# Mutations at the interface between an antibody Fv and a MoaD family protein

A leucine just ahead of the terminal alanine-glycine-glycine stands out in the binding site of the target, a MoaD family protein from Methanobacterium. The binder is an antibody Fv. All structures and binding effects here are model predictions, and experiments might show otherwise.

Target sequence: MPEIKFLSNLADLTGEKSLTIEYDGEVSGLIDNLDTKFKGKDFKTTIIDDAGNVKDFVKILINGNDIRGTGGLSSPVKDDDEIVIFQTLAGG

Starting design: VH: QITLKESGPTLVKPTQTLTLTCTVSGFSVTSYALHWIRQPPGKALEWLGVIFSNDEKQYNAAFMSRLTITKDNSKNQVVLTMNNMDPVDTATYYCARVDDVLGAFDYWGQGTLVTVSS VL: DIQMTQSPSSLSASVGDRVTITCKASQDIYYLLAWYQQKPGKAPKLLIYDSDKLHTGVPDRFSGSGYGTDFTFTISSLQPEDIATYFCQQGMSSLGTFGQGTKLEIK

Predicted complex (target, then binder):
């Protein structure tokens, strides 16, 4: 199962530093599953903008690689992946 | 043309309050967070705090008891207020912007040297 | 608190030399490290972001590398105009933690 780590403000938002989840698919579907898991915490709207893109100051890394270099929200999530989600030094 | 410019007094007496204004052009303070950073002569940069586009603020814990950052959206300005100045607060004060894509300070003001002495 | 330790604190080199400066983070910051150049009396200028990406208009003799806690900044062939102090900075949090700087002089 992929492991998802939340850093800084996202750990506070979710109440979790890390979790594992049963999932096979793309990052977009993973975010939807996580938003359902964190129902009422605005998880998806915190990291995805109104146009449906990952916000510029949000990083999603799969095994240390930014998904913007691997297909964005269409990047594949594999069974033993480590996914790290966080907000950088914010300009917003 | 993006510019930031710090303005305010260059000489302050101990115990007085420092007020510096960062005047911004080429972007809006309603769209970008503005940071304050200082540099004592010959020393490292010290991050002081940030005001976000939505008026939320964060301060360096070492300064938060005497530091206030506010903004005036109509004038496109951010204001630093620092109480109870001491000679050790002598520094060049910068305002700076972060570009969210870069995750780094892409534009800085020229800085203003503030001397705190009797 | 993320602490940034930069070394060396100063160095002298000749024009044409390869110069290397390092930064170490007190915890994993992945690739989120920037490098700045500061000339005397001037504001810092961004050179490198995300560990190894050149900011627009920066000459390609400047480079960076590293991931996790250990990061390296390199000038491949030192030029006279490269006399400055160089700083690293972690980009993971709004705290904006900077390295203490490396003063670079020409022999």
């Amino acid at each position: 199962m992929p492991e998802i780590k939340f850093l800084s403000n996202l750990a506070d938002l979710t109440g979790e530093k890390s979790l594992t989840i049963e999932y096979d698919g793309e990052v977009s579907g993973l975010i939807d599953n996580l938003d359902t898991k964190f129902k009422g915490k605005d998880f998806k709207t915190t990291i995805i903008d109104d146009a449906g893109n990952v916000k510029d100051f949000v990083k999603i890394l799969i095994n240390g690689n930014d998904i913007r270099g691997t297909g964005g929200l269409s990047s594949p999530v594999k069974d033993d992946d480590e996914i790290v989600i966080f907000q950088t030094l914010a300009g917003g | 043309q993006i510019t930031l410019k710090e303005s305010g007094p260059t000489l302050v007496k101990p115990t007085q309050t420092l007020t510096l204004t960062c005047t911004v052009s080429g972007f809006s303070v309603t769209s970008y967070a503005l940071h304050w950073i200082r540099q004592p002569p010959g020393k490292a940069l010290e991050w002081l705090g940030v005001i976000f586009s939505n008026d939320e603020k964060q301060y360096n814990a070492a300064f938060m008891s005497r530091l206030t950052i506010t903004k005036d959206n109509s004038k496109n300005q951010v204001v630093l207020t620092m109480n109870n100045m001491d000679p050790v607060d002598t520094a060049t004060y910068y305002c700076a912007r972060v570009d969210d894509v870069l995750g780094a300070f892409d534009y800085w003001g020229q800085g203003t040297l503030v001397t705190v002495s009797s | 608190d993320i602490q940034m330790t930069q070394s060396p604190s100063s160095l002298s080199a000749s024009v044409g030399d390869r110069v290397t400066i390092t930064c170490k983070a007190s915890q994993d910051i992945y690739y989120l490290l920037a490098w700045y150049q500061q000339k005397p009396g001037k504001a810092p200028k961004l050179l490198i972001y995300d560990s190894d990406k050149l900011h627009t208009g920066v000459p390609d003799r400047f480079s960076g590398s590293g991931y996790g806690t250990d990061f390296t900044f390199t000038i491949s062939s030192l030029q006279p105009e490269d006399i400055a102090t160089y700083f690293c900075q972690q980009g993971m949090s709004s705290l904006g933690t900077f390295g203490q700087g490396t003063k670079l002089e020409i022999k």

Binder residues carry H: or L: for the heavy or light chain, and target residues have no prefix. Numbering is sequential along each chain.

Initially, the leucine, L89, lies against H:V98 and H:F105 and shares a backbone hydrogen bond with L:G91. CDR-L1 covers the hydrophobic strand residues L7, L61, V84 and F86, while CDR-H2 meets the terminal G92.

## 1. L:Y31N

The predicted affinity of the L:Y31N variant comes out behind that of the starting design, which is kept. The tyrosine rests on L61 and hydrogen-bonds to D66. The variant has no reliable placement, but asparagine is probably too short to do both jobs.

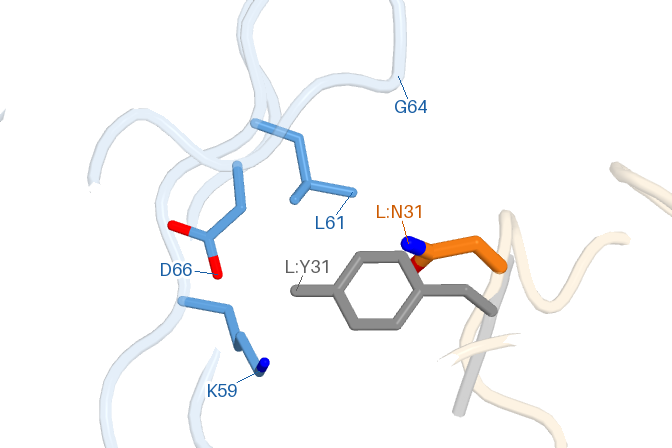
L:Y31N is shown near K59, L61, G64 and D66, with the old side chain gray, the new one orange and target residues blue. Each close-up shows one of several predicted models, with close polar atoms joined by dashes; the text goes by what most predictions agree on, which may be fewer bonds.

## 2. H:D100E/L:M92T/L:S93G

On this prediction, H:D100E/L:M92T/L:S93G would make binding stronger, and all three mutations are carried forward. In CDR-H3, the longer glutamate keeps the F57 contact and reaches A90, although it lies near the like-charged D56. In CDR-L3, threonine gives up methionine's packing against L7, and glycine gains a backbone hydrogen bond with L89.

Elsewhere, H:H35 and H:Q58 gain hydrogen bonds while H:S53 and L:G91 lose theirs. No single mutation can be credited for this rearrangement.

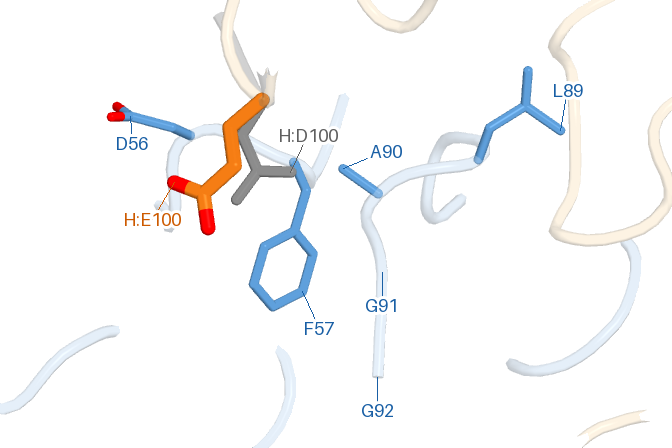
H:D100E is shown with D56, F57 and L89 through G92.

## 3. H:V98F/L:Q89I/L:Q90I

Where H:V98F/L:Q89I/L:Q90I is made, predicted affinity falls sharply, and the set is discarded. H:V98 in CDR-H3 lies against L89 and A90, whereas both CDR-L3 glutamines only graze L89. Phenylalanine may crowd the target's tail, but the variant's binding mode is uncertain and the isoleucines could also contribute.

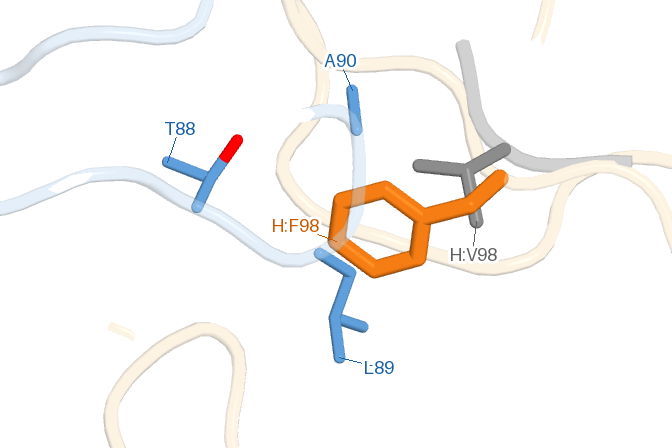
H:V98F is overlaid on the earlier pose beside T88, L89 and A90.

## 4. H:V98L

Should H:V98L be adopted, the target is expected to be held much more weakly, so valine stays. Its contacts with L89 and A90 give way to a poorly defined complex. Since leucine is also hydrophobic, valine's compact shape is probably what suits this spot.

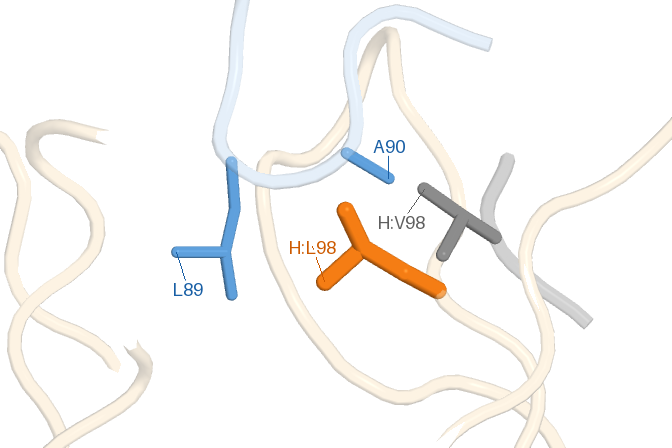
H:V98L is shown beside L89 and A90.

## 5. H:G103A

The binder bearing H:G103A is predicted to engage the target more tightly than the best design so far, and replaces it. This CDR-H3 glycine only brushes T88 and L89, whereas alanine settles against T88. The methyl group seems to fill a small gap, outweighing a lost hydrogen bond from H:Q58 to N9.

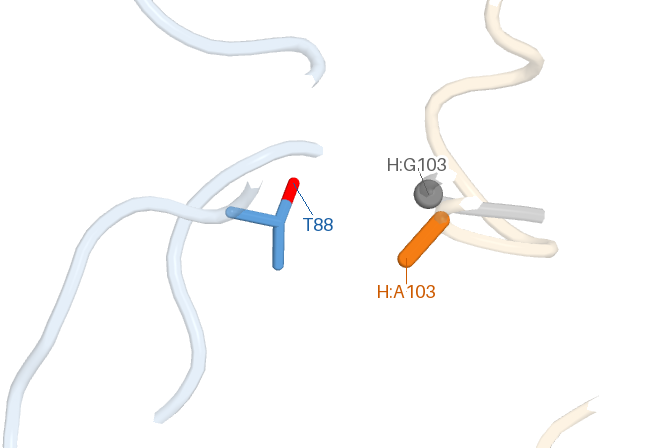
H:G103A is shown beside T88.

## 6. H:F52Y/H:A103T/L:S94Q

For predicted binding, H:F52Y/H:A103T/L:S94Q is very harmful and is dropped. Beforehand, H:F52 lies along A90, G91 and G92, H:A103 meets T88, and L:S94 has no lasting contact. No dependable arrangement emerges afterward. New hydroxyl groups at two packed positions may be hard to accommodate.

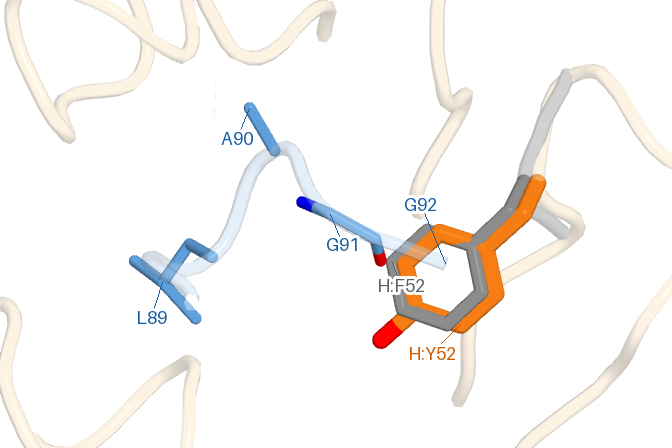
H:F52Y is overlaid on the earlier pose beside L89 through G92.

## 7. H:E56D/L:Y30E/L:L95F

The computed affinity of H:E56D/L:Y30E/L:L95F comes out far behind the best design so far, which stands. L:Y30 covers L7, L61 and V84, but glutamate keeps only V84 and approaches the negative E82. H:D56 still grazes G92, and L:F95 gains only a faint contact with L89.

CDR-L3 adds two backbone hydrogen bonds, while those from H:H35 to L89 and L:Y31 to D66 disappear. Lost aromatic packing and charge repulsion are plausible causes, though neither is isolated.

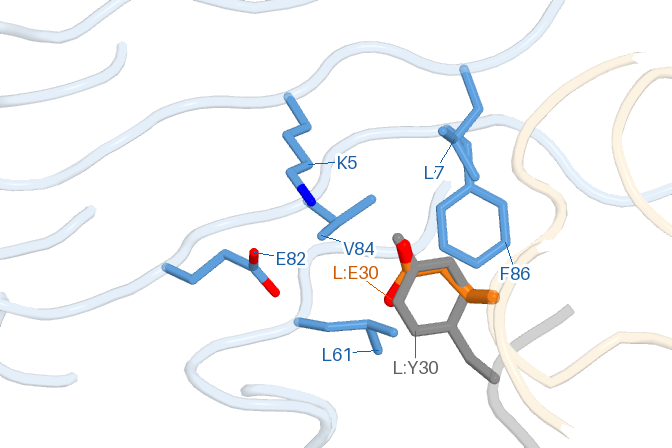
L:Y30E is shown with K5, L7, L61, E82, V84 and F86.

## 8. H:A33W

On this prediction, H:A33W would make binding far weaker, so alanine remains. This small CDR-H1 residue sits against A90. The tryptophan variant cannot be placed with confidence, and its large ring probably takes space the tail needs.

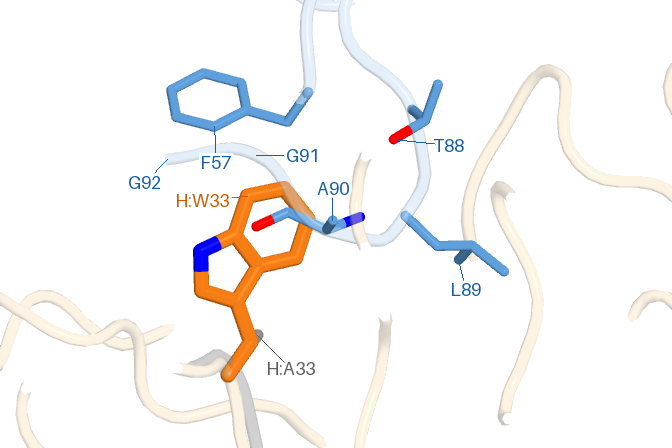
H:A33W is overlaid on the earlier pose with F57 and T88 through G92.

## 9. H:F52R/L:Y30W/L:G96A

Where H:F52R/L:Y30W/L:G96A is made, modelled affinity drops steeply, and none of the mutations is kept. They put a charge in place of the ring along A90 to G92, enlarge the ring on L7, L61 and V84, and add a methyl near L89. The new contacts are unresolved, so any of these could be responsible.

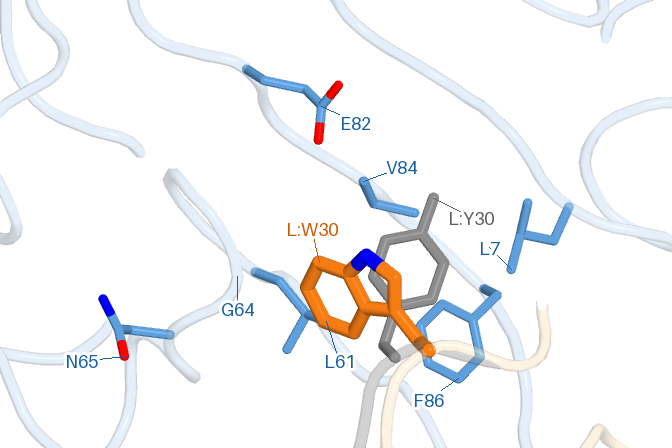
L:Y30W is overlaid on the earlier pose near L7, L61, V84 and F86.

## 10. L:G96E

Should L:G96E be adopted, the target is predicted to be held far more weakly, so glycine stays. Glutamate presses against L89, which glycine only skims. L:G91 regains its backbone bond, but H:H35 loses both its packing and its hydrogen bond with L89, and H:E100 no longer packs against D56. A bulky charged group apparently disturbs the leucine's pocket.

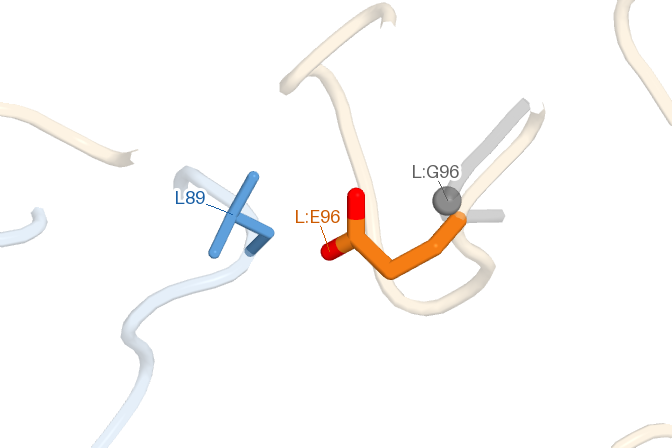
L:G96E is shown beside L89.

## 11. H:N54S/L:T92N/L:G93E

The binder bearing H:N54S/L:T92N/L:G93E is expected to engage the target much less tightly and is set aside. Previously, H:N54 grazes G92, L:T92 rests on F86, and L:G93 skims S8 and Q87 through L89. The new geometry is uncertain, but asparagine may suit F86 poorly, and glutamate may crowd the tail.

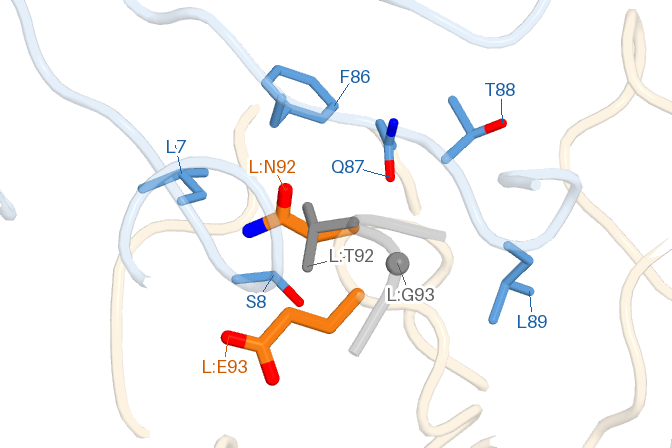
L:T92N/L:G93E is shown with L7, S8 and F86 through L89.

## 12. H:D99P/L:T92E/L:G93A

For computed binding, H:D99P/L:T92E/L:G93A is strongly detrimental and is not retained. H:D99 and L:G93 touch the target only lightly, whereas L:T92 meets F86. With no trustworthy structure for the variant, a charge beside that ring and a proline reshaping CDR-H3 remain only possible explanations.

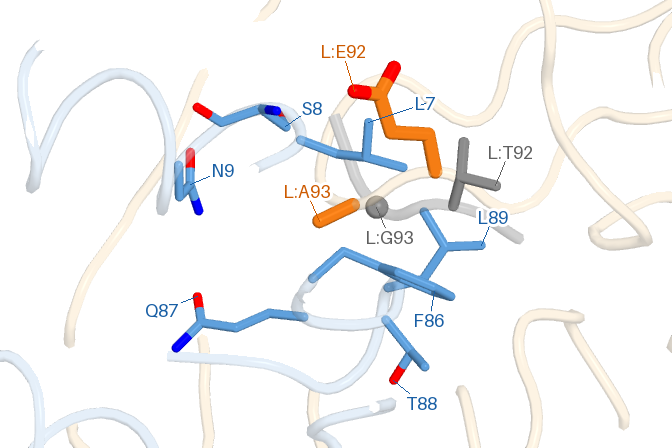
L:T92E/L:G93A is shown with L7 through N9 and F86 through L89.

## 13. H:D99F/H:E100Y/L:L32K

The predicted affinity of H:D99F/H:E100Y/L:L32K trails far behind the best design so far, which is unchanged. H:D99 grazes A90, H:E100 contacts D56, F57 and A90, and L:L32 lies against K59 and F86. The variant finds no convincing fit. Lysine could repel K59, and the two aromatic rings could overfill the space around CDR-H3.

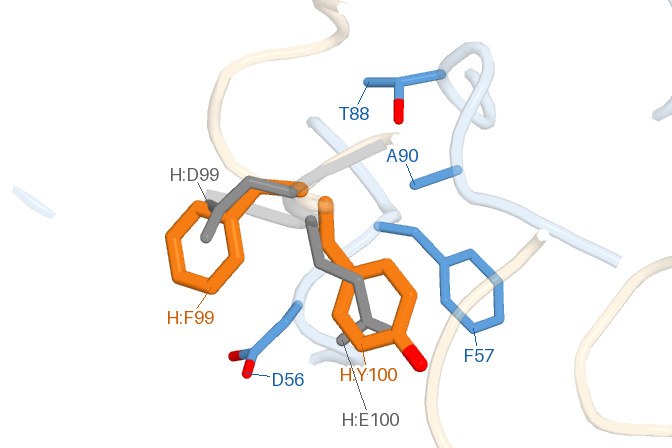
H:D99F/H:E100Y is overlaid on the earlier pose with D56, F57, T88 and A90.

## 14. H:E56R

On this prediction, H:E56R would make binding stronger, and it is carried forward. The CDR-H2 glutamate scarcely reaches G92, whereas arginine hydrogen-bonds to its backbone. Because G92 ends the chain, a positive side chain probably also complements the terminal carboxylate.

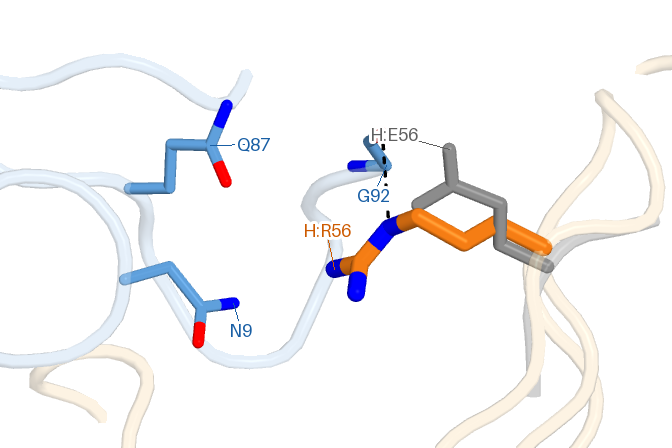
H:E56R is shown with N9, Q87 and G92.

## 15. L:L32I/L:H55E/L:G93S

Where L:L32I/L:H55E/L:G93S is made, predicted affinity climbs, and all three mutations are kept. Isoleucine retains the F86 contact but leaves K59, and neither L:H55 nor L:E55 steadily touches the target. L:S93, the starting residue restored, forms a backbone hydrogen bond with L89 in place of glycine's light contact. This may steady the tail, although the individual contributions are unknown.

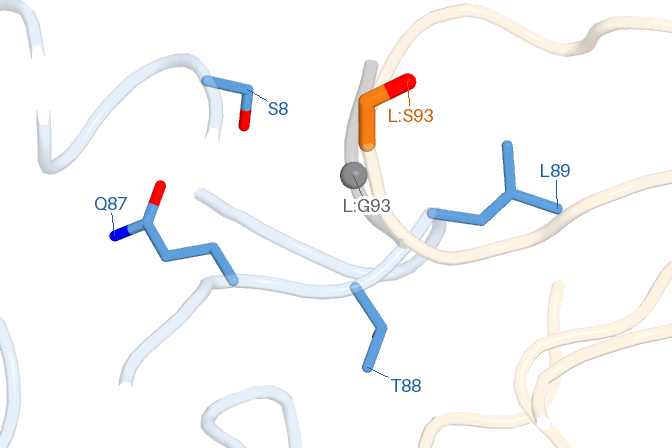
L:G93S is shown with S8, Q87, T88 and L89.

## 16. H:F52L

Should H:F52L be adopted, the target is expected to be held much more weakly, so phenylalanine is retained. Leucine still meets G91 and G92 but loses A90. The broad, flat ring probably supports this nearly bare stretch of backbone better than a branched side chain can.

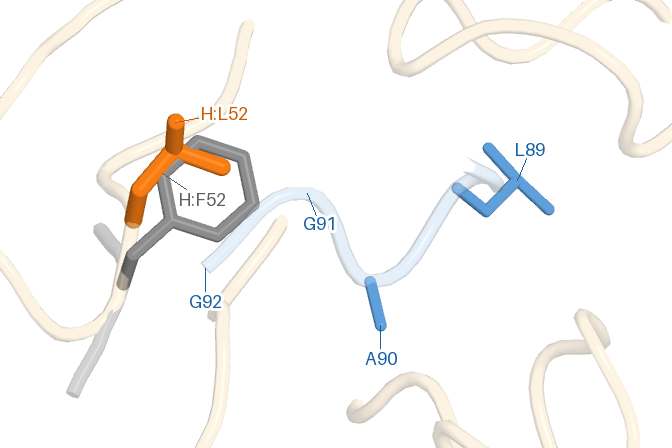
H:F52L is shown beside L89 through G92.

## The final design and the target's preferences

The best design overall comes from step 15 and is predicted to bind far better than the start. It carries H:E56R/H:D100E/H:G103A and L:L32I/L:H55E/L:M92T, and its interface is modelled with confidence.

Final design: VH: QITLKESGPTLVKPTQTLTLTCTVSGFSVTSYALHWIRQPPGKALEWLGVIFSNDRKQYNAAFMSRLTITKDNSKNQVVLTMNNMDPVDTATYYCARVDEVLAAFDYWGQGTLVTVSS VL: DIQMTQSPSSLSASVGDRVTITCKASQDIYYILAWYQQKPGKAPKLLIYDSDKLETGVPDRFSGSGYGTDFTFTISSLQPEDIATYFCQQGTSSLGTFGQGTKLEIK

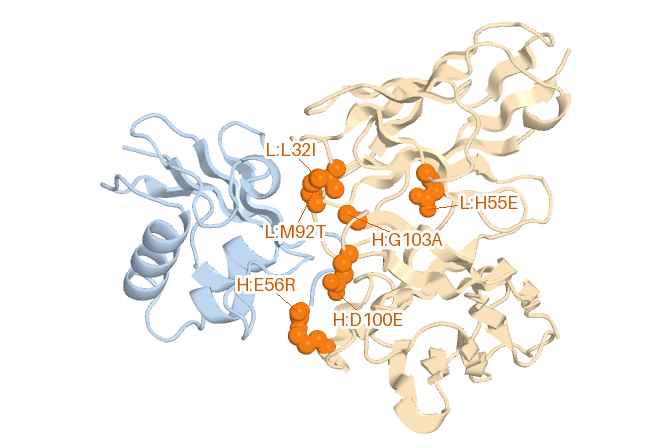
The final complex is shown with the target pale blue, the binder pale orange and side chains that differ from the start as orange spheres.

The predictions favor a close fit around the target's tail. H:H35, H:V98 and H:F105 surround L89, while L:G91 and L:S93 hydrogen-bond to its backbone. Compact residues suit this region: H:V98, H:A33 against A90, H:A103 against T88, and L:G96 beside L89. At the tip, the preference is for the aromatic H:F52 and a positive hydrogen-bond donor, H:R56.

On the strands, the favored design places L:Y30 over L61 and V84, L:Y31 against L61 and D66, and the branched L:I32 and L:T92 against F86. Of these positions, only L:Y31 is tested alone. The predictions argue against large side chains in the tail's groove, negative charge beside L89, and loss of the rings at H:F52 or L:Y31. Combined mutations suggest, less firmly, that charges should also be kept off the hydrophobic strand surface.